Target, ABC-three component system middle component 4 from Bacillaceae (possibly a single domain of it): MNKKVPFIIPENDLGFRITRLLILIGELGLNKNKKPLLTLEKVAIFDFLLKNPFILDKVLVAEGKIKGIVLDETETGSIESQYPNIINLFDYGSIRGYIQLLVSFNLIEVVTVDSYLYITSEKGKEIIDKLSSTHISRIKELSKAMIVLRNMSSTQLVKKIKPFVKGI

Starting binder, a nanobody (VHH): QVQLVESGGGLVQAGGSLRLSCAASGISIKFYPLAWYRQDPGKQRALVARIYTLGVTTYDDSVKGRFTISRDNAKNTVHLQMNSLKPEDTAVYYCNAQNPAGGLNYWGQGTQVTVSS

Predicted complex (target, then binder):
Amino acid sequence: MNKKVPFIIPENDLGFRITRLLILIGELGLNKNKKPLLTLEKVAIFDFLLKNPFILDKVLVAEGKIKGIVLDETETGSIESQYPNIINLFDYGSIRGYIQLLVSFNLIEVVTVDSYLYITSEKGKEIIDKLSSTHISRIKELSKAMIVLRNMSSTQLVKKIKPFVKGI
Amino acid sequence: QVQLVESGGGLVQAGGSLRLSCAASGISIKFYPLAWYRQDPGKQRALVARIYTLGVTTYDDSVKGRFTISRDNAKNTVHLQMNSLKPEDTAVYYCNAQNPAGGLNYWGQGTQVTVSS
């Protein structure tokens, strides 16, 4: 991330947030058999893990990876939370809006079998493939680390995250 | 001007096969979800199969295992391989290119498939 504008918060940049979600869907949207697997809830949960790499590392280690992810110094903090419901940590409303924008730009597609599942379009893939920066590379790296989690249900994912949000 | 032109329909005996083709001009199908629909007399068109831009496919339950949708982006064509045909598969079949941004969908003129017992 460019730090030359230190007190304008980059997380308000719609383009940055849309790009992060596009990359996430591109890396996790299909299993190896080309079957769609990302519901809205799973997109929101995986985006939470992208934004909280310390928690992602703990989840990956608990799932049997000897080495989770390599954290930088800005990523080593944990979330101390007193939320009575962990679901309040996942910003489903904002994620729904960003998904609708991605669909309207033809960057992702909606597969409607029994539920709405999200996958990358050809246009979205071409855009992802042209992106190059340290931040883009980190988002891709973290998303790829979550491939081992992609087949879990949203309920399973929440259970795996819960122990690490309450400070332990 | 966008055109979708179907071919490959006809008369076939039950248990037989047909391969429908749809040639597109005026668009690059690479960027469009493509589908085959069928229409029975007096009914609305019903989705038979869809293929998304990166190759994910979906099928109506009545044709799973018997029909295969495919795309050839280099030739700008989409196909429907129809195997183990039944008399109830008799319909007019339409090629469709879905505008993902919510604009106009593109439709072909249709090709008749008739399966005799």

The site combined strand residues (Glu109, Val110, Val111, Ile119), an acidic helical patch (Glu122, Glu126), and neighbouring residues including Leu30, Pro36 and Asn106. The binder's CDR1 faced the acidic patch, CDR2 lay against the strands, and CDR3 reached Asn106. Numbering runs sequentially along each chain and follows no antibody scheme.

All structures and binding effects here were computed, not measured, and may be mistaken. Each step tested a mutation against the parent sequence, the best design up to that point.

## Step 1: Tyr52→Asp

With Tyr52→Asp applied in CDR2, predicted binding was greatly reduced. The tyrosine had rested against the target's Glu109, Val111 and Ile119 and hydrogen-bonded to the Val110 backbone. The variant had no reliable docked arrangement. Aspartate probably covered too little of this surface and brought a negative charge close to Glu109.

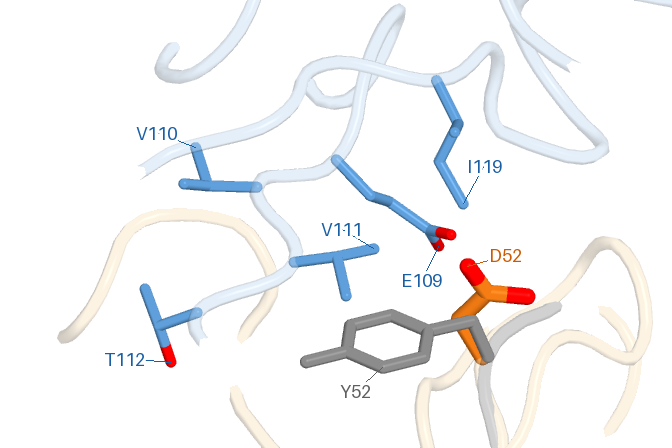
Tyr52→Asp overlaid on the parent pose near Glu109, Val111 and Ile119, with the old side chain gray, the new one orange and target residues blue. Dashes in these pictures mark polar contacts in a single prediction; the description keeps to bonds found in a majority of the models.

## Step 2: Lys30→Ala

As for Lys30→Ala in CDR1, the binder ended up binding far worse in the prediction. The lysine had formed salt bridges with the target's Glu122 and Glu126. Alanine offered neither charge nor reach, a likely reason the variant could not be placed with confidence.

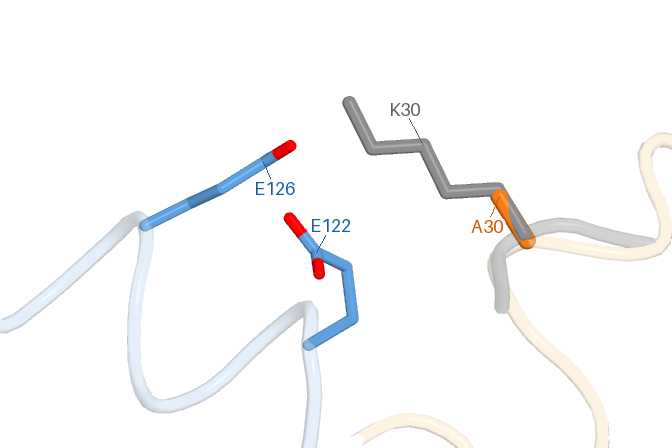
Lys30→Ala overlaid on the parent pose beside target Glu122 and Glu126.

## Step 3: Thr53→Pro

The modelled complex bearing Thr53→Pro was much looser than with the parent sequence. This CDR2 threonine had hydrogen-bonded to the target's Glu109 through both backbone and side chain, and to the backbone of Glu122. Proline lacks both the hydroxyl and the backbone NH, and no dependable binding mode emerged.

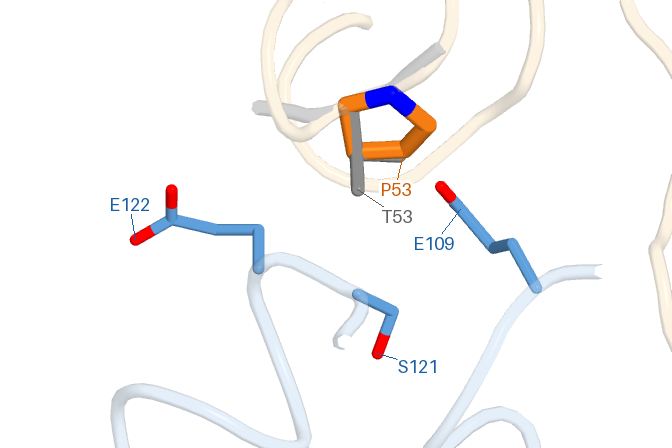
Thr53→Pro overlaid on the parent pose near target Glu109 and Glu122.

## Step 4: Val56→Gln

Versus the parent sequence, the Val56→Gln variant was predicted to be much the weaker binder. In CDR2, valine had nestled among the target's Leu30, Pro36 and Ile119. The variant's placement was uncertain, presumably because a longer, polar side chain suited this hydrophobic patch poorly.

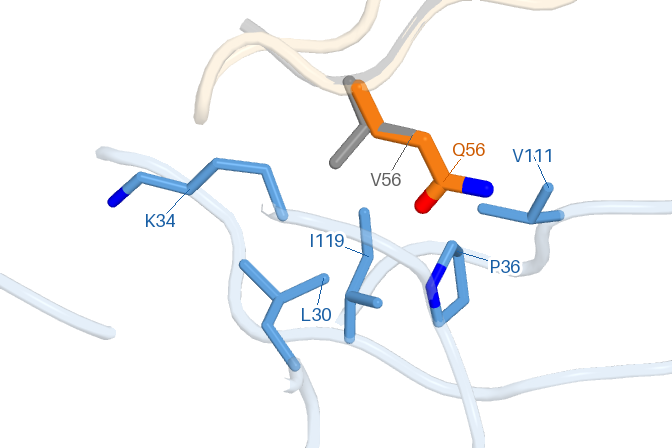
Val56→Gln overlaid on the parent pose among target Leu30, Pro36 and Ile119.

## Step 5: Phe31→Lys

Phe31→Lys in CDR1 seemed to diminish predicted affinity. The ring had lain against the target's Glu122 and Glu126, whereas lysine only grazed Asn106. Despite its complementary charge, it made no steady salt bridge, suggesting that a broad ring served this position better.

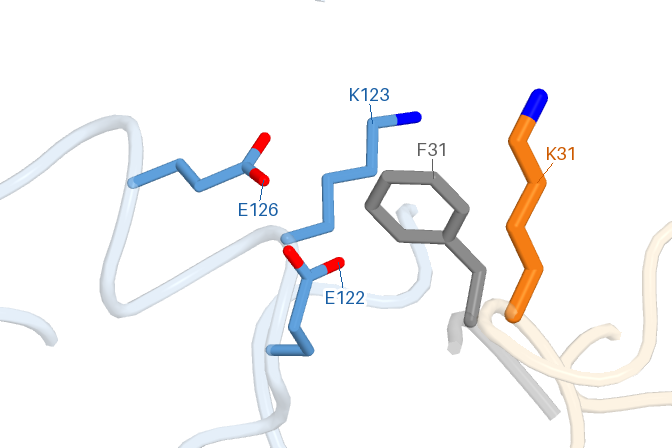
Phe31→Lys beside target Glu122, Lys123 and Glu126.

## Step 6: Thr53→Lys

With Thr53→Lys applied, expected binding was sharply reduced. Threonine had fitted between the target's Glu109 and Glu122, while the lysine variant found no convincing position. Opposite charge evidently could not substitute for a compact side chain with a well-placed hydroxyl.

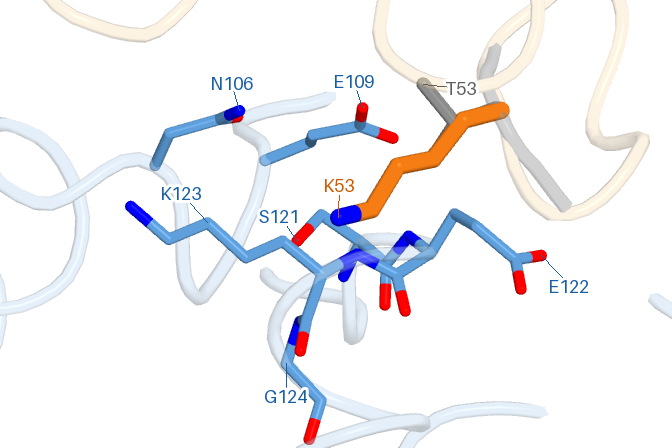
Thr53→Lys overlaid on the parent pose near target Glu109 and Glu122.

## Step 7: Tyr52→Leu

As for Tyr52→Leu, the binder was predicted to bind far worse, and its docking was unreliable. Leucine was hydrophobic and uncharged, yet failed to replace tyrosine against the target's Glu109, Val111 and Ile119. Like aspartate, it lacked the flat ring and the hydroxyl that had reached Val110, and either loss might have mattered.

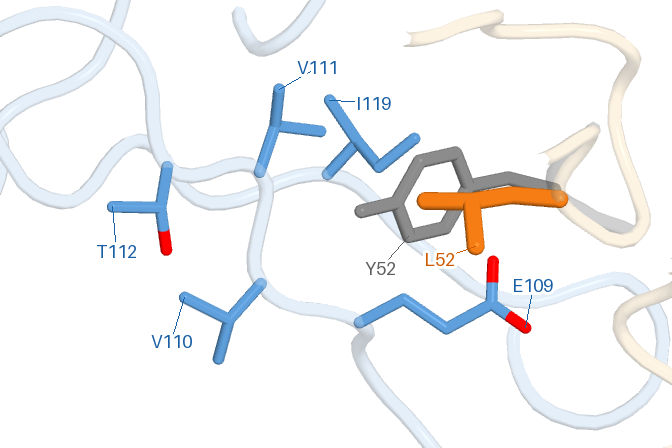
Tyr52→Leu near target Glu109, Val110, Val111 and Ile119.

## Step 8: Lys30→Asn

The complex bearing Lys30→Asn was computed to be far looser than with the parent sequence. Asparagine, short and neutral, could not reproduce the salt bridges to the target's Glu122 and Glu126, and no trustworthy arrangement resulted. Polarity alone appeared insufficient.

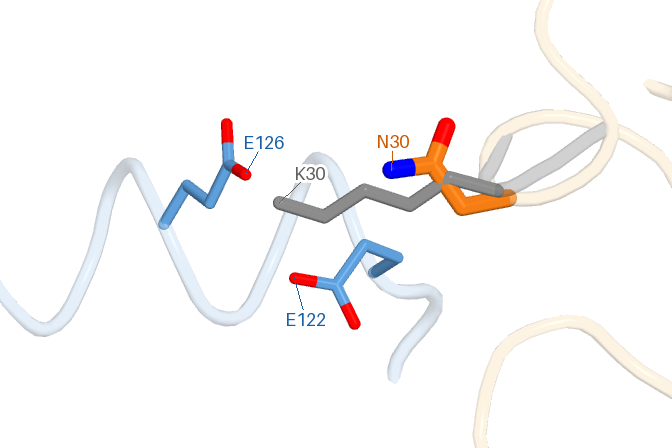
Lys30→Asn overlaid on the parent pose beside target Glu122 and Glu126.

## Step 9: Lys30→His

Versus the parent sequence, the Lys30→His variant was a far weaker predicted binder, again with no settled position. Histidine is shorter than lysine and mostly uncharged at neutral pH. Together with alanine and asparagine, it suggested that the target's Glu122 and Glu126 needed a long, positive partner.

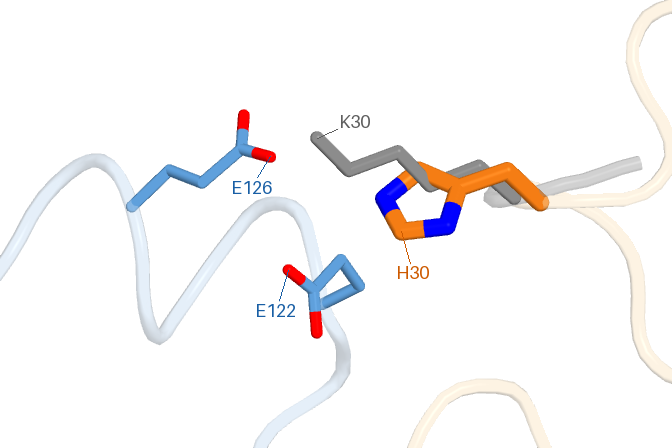
Lys30→His beside target Glu122 and Glu126.

## Step 10: Ala101→Val

Ala101→Val in CDR3 seemed to leave predicted affinity about the same. Alanine had made no lasting contact, and valine merely brushed the target's Ser104 and Asn106. Extra hydrocarbon apparently offered little to these polar residues, so the mutation was not kept.

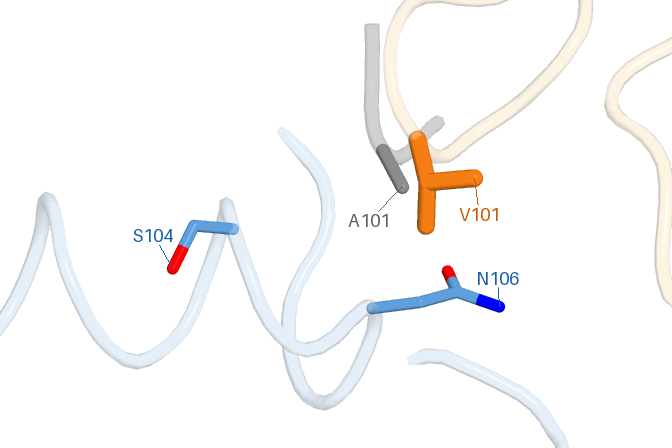
Ala101→Val near target Ser104 and Asn106.

## Step 11: Thr53→Val

With Thr53→Val applied, modelled binding fell steeply, and the variant could not be docked reliably. Valine nearly matches threonine in shape and keeps the backbone NH, but has a methyl in place of the hydroxyl. This pointed to the side-chain hydrogen bonds with the target's Glu109 and the Glu122 backbone, which proline and lysine would also have disrupted.

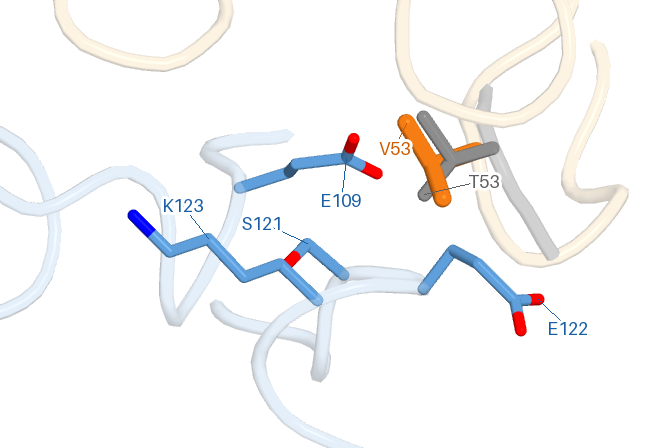
Thr53→Val overlaid on the parent pose near target Glu109 and Glu122.

## Step 12: Phe31→Tyr

As for Phe31→Tyr, the binder ended up with better predicted binding. Tyrosine preserved the ring's contacts with the target's Glu122 and Glu126, added contact with Lys123, and hydrogen-bonded to Glu126. Unlike lysine, it probably gained a polar interaction without giving up packing. This variant became the parent sequence.

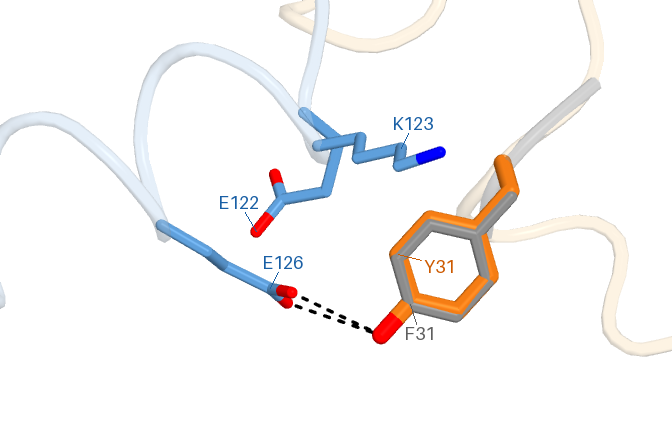
Phe31→Tyr beside target Glu122, Lys123 and Glu126.

## Step 13: Asn99→Thr

The modelled complex bearing Asn99→Thr in CDR3 was tighter than with the parent sequence. Asparagine had made no persistent contact, and threonine only skimmed the target's Asn106. However, the binder's Pro100 now met Glu109, while its Ala101 rested on Ser104 and formed a backbone hydrogen bond to Asn106. The benefit was probably indirect, through a better-seated loop. Thr99 joined Tyr31 in the parent sequence.

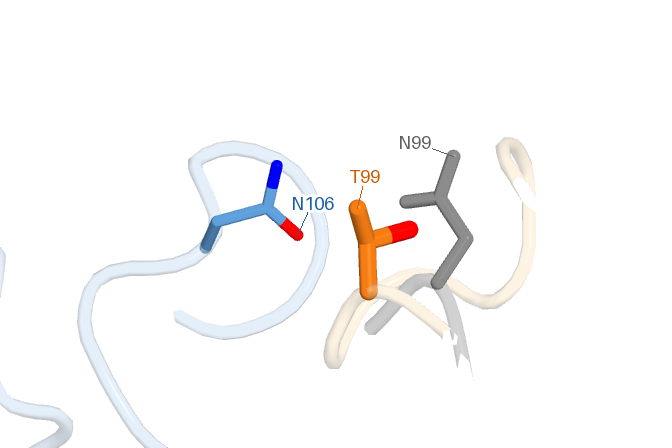
Asn99→Thr near target Asn106.

## Step 14: Leu54→Arg

Versus the parent sequence, the Leu54→Arg variant was the weaker binder by prediction. This CDR2 leucine had lain against the target's Thr120, Ser121, Glu122 and Lys125. Arginine held no steady contact, and the binder adopted a different pose. Its length, or its charge near Lys125, may have been responsible. Leucine stayed.

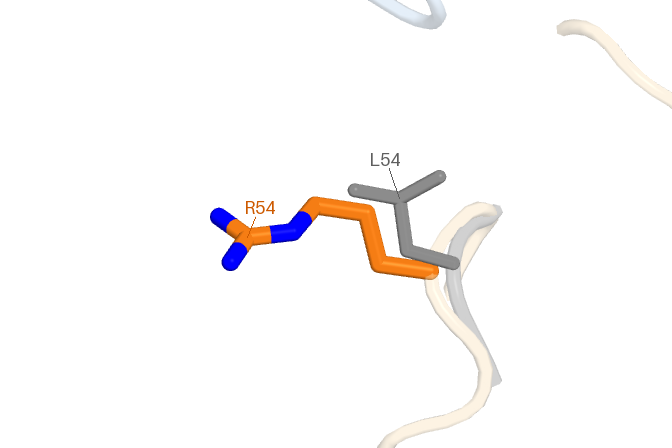
Leu54→Arg with the old binder overlaid on the new pose, where no target residue lay close enough to draw.

## Step 15: Ala101→Ser

Ala101→Ser seemed to enhance predicted affinity. Serine retained the contact with the target's Ser104 and the backbone hydrogen bond to Asn106, and added a side-chain hydrogen bond to Asn106. Elsewhere, the binder's Thr99 settled against Asn106 and Tyr52 regained its hydrogen bond to the Val110 backbone, while Leu54 lost contact with Thr120. A small hydroxyl plausibly suited this polar edge, although valine had been tested before Thr99 was present, making that comparison imperfect. Ser101 was carried forward.

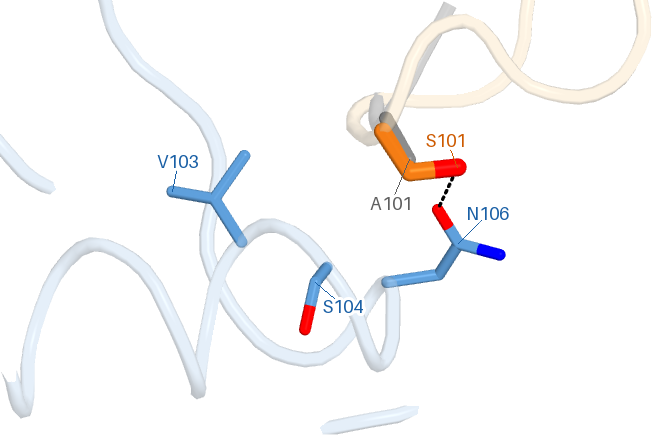
Ala101→Ser near target Val103, Ser104 and Asn106.

## Step 16: Tyr52→Phe

With Tyr52→Phe applied, predicted binding was roughly maintained. Phenylalanine kept the contacts with the target's Glu109, Val110 and Val111 and reached Ile119, but lost the hydrogen bond to the Val110 backbone. Set beside aspartate and leucine, this implied that the ring mattered more than the hydroxyl. The parent sequence kept tyrosine.

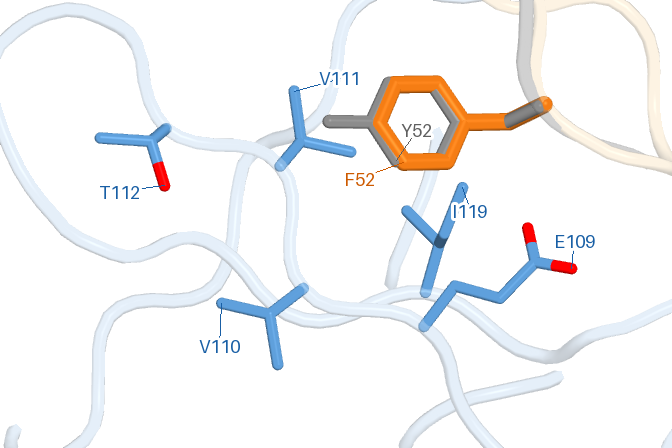
Tyr52→Phe near target Glu109, Val110, Val111 and Ile119.

## The final design

The best design combined Phe31→Tyr, Asn99→Thr and Ala101→Ser. It was predicted to bind far better than the starting nanobody, with a confidently modelled interface.

Final sequence: QVQLVESGGGLVQAGGSLRLSCAASGISIKYYPLAWYRQDPGKQRALVARIYTLGVTTYDDSVKGRFTISRDNAKNTVHLQMNSLKPEDTAVYYCNAQTPSGGLNYWGQGTQVTVSS

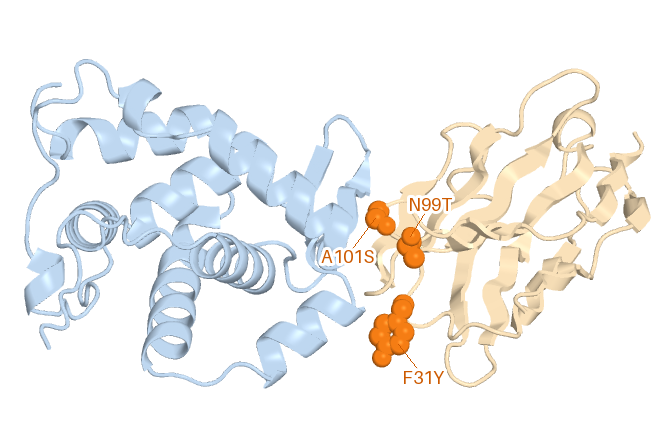
The final complex, with the target pale blue, the binder pale orange, and side chains that differ from the start as orange spheres.

## What this target wants

In CDR1, the predictions favored lysine at position 30 and an aromatic ring at 31, preferably tyrosine, facing the target's Glu122 and Glu126. In CDR2, they favored tyrosine or phenylalanine at 52 over the target's strands, threonine at 53 for its hydrogen bonds to Glu109 and Glu122, leucine at 54, and valine at 56 against the hydrophobic patch. In CDR3, they favored small hydroxyl-bearing residues, Thr99 and Ser101, beside the target's Asn106.

They disfavored removing the charge at binder position 30, the ring at 52 or the hydroxyl at 53, and placing glutamine at 56. Nor did they reward adding positive charge simply because glutamates were near: lysine at 31 or 53 and arginine at 54 all weakened predicted binding.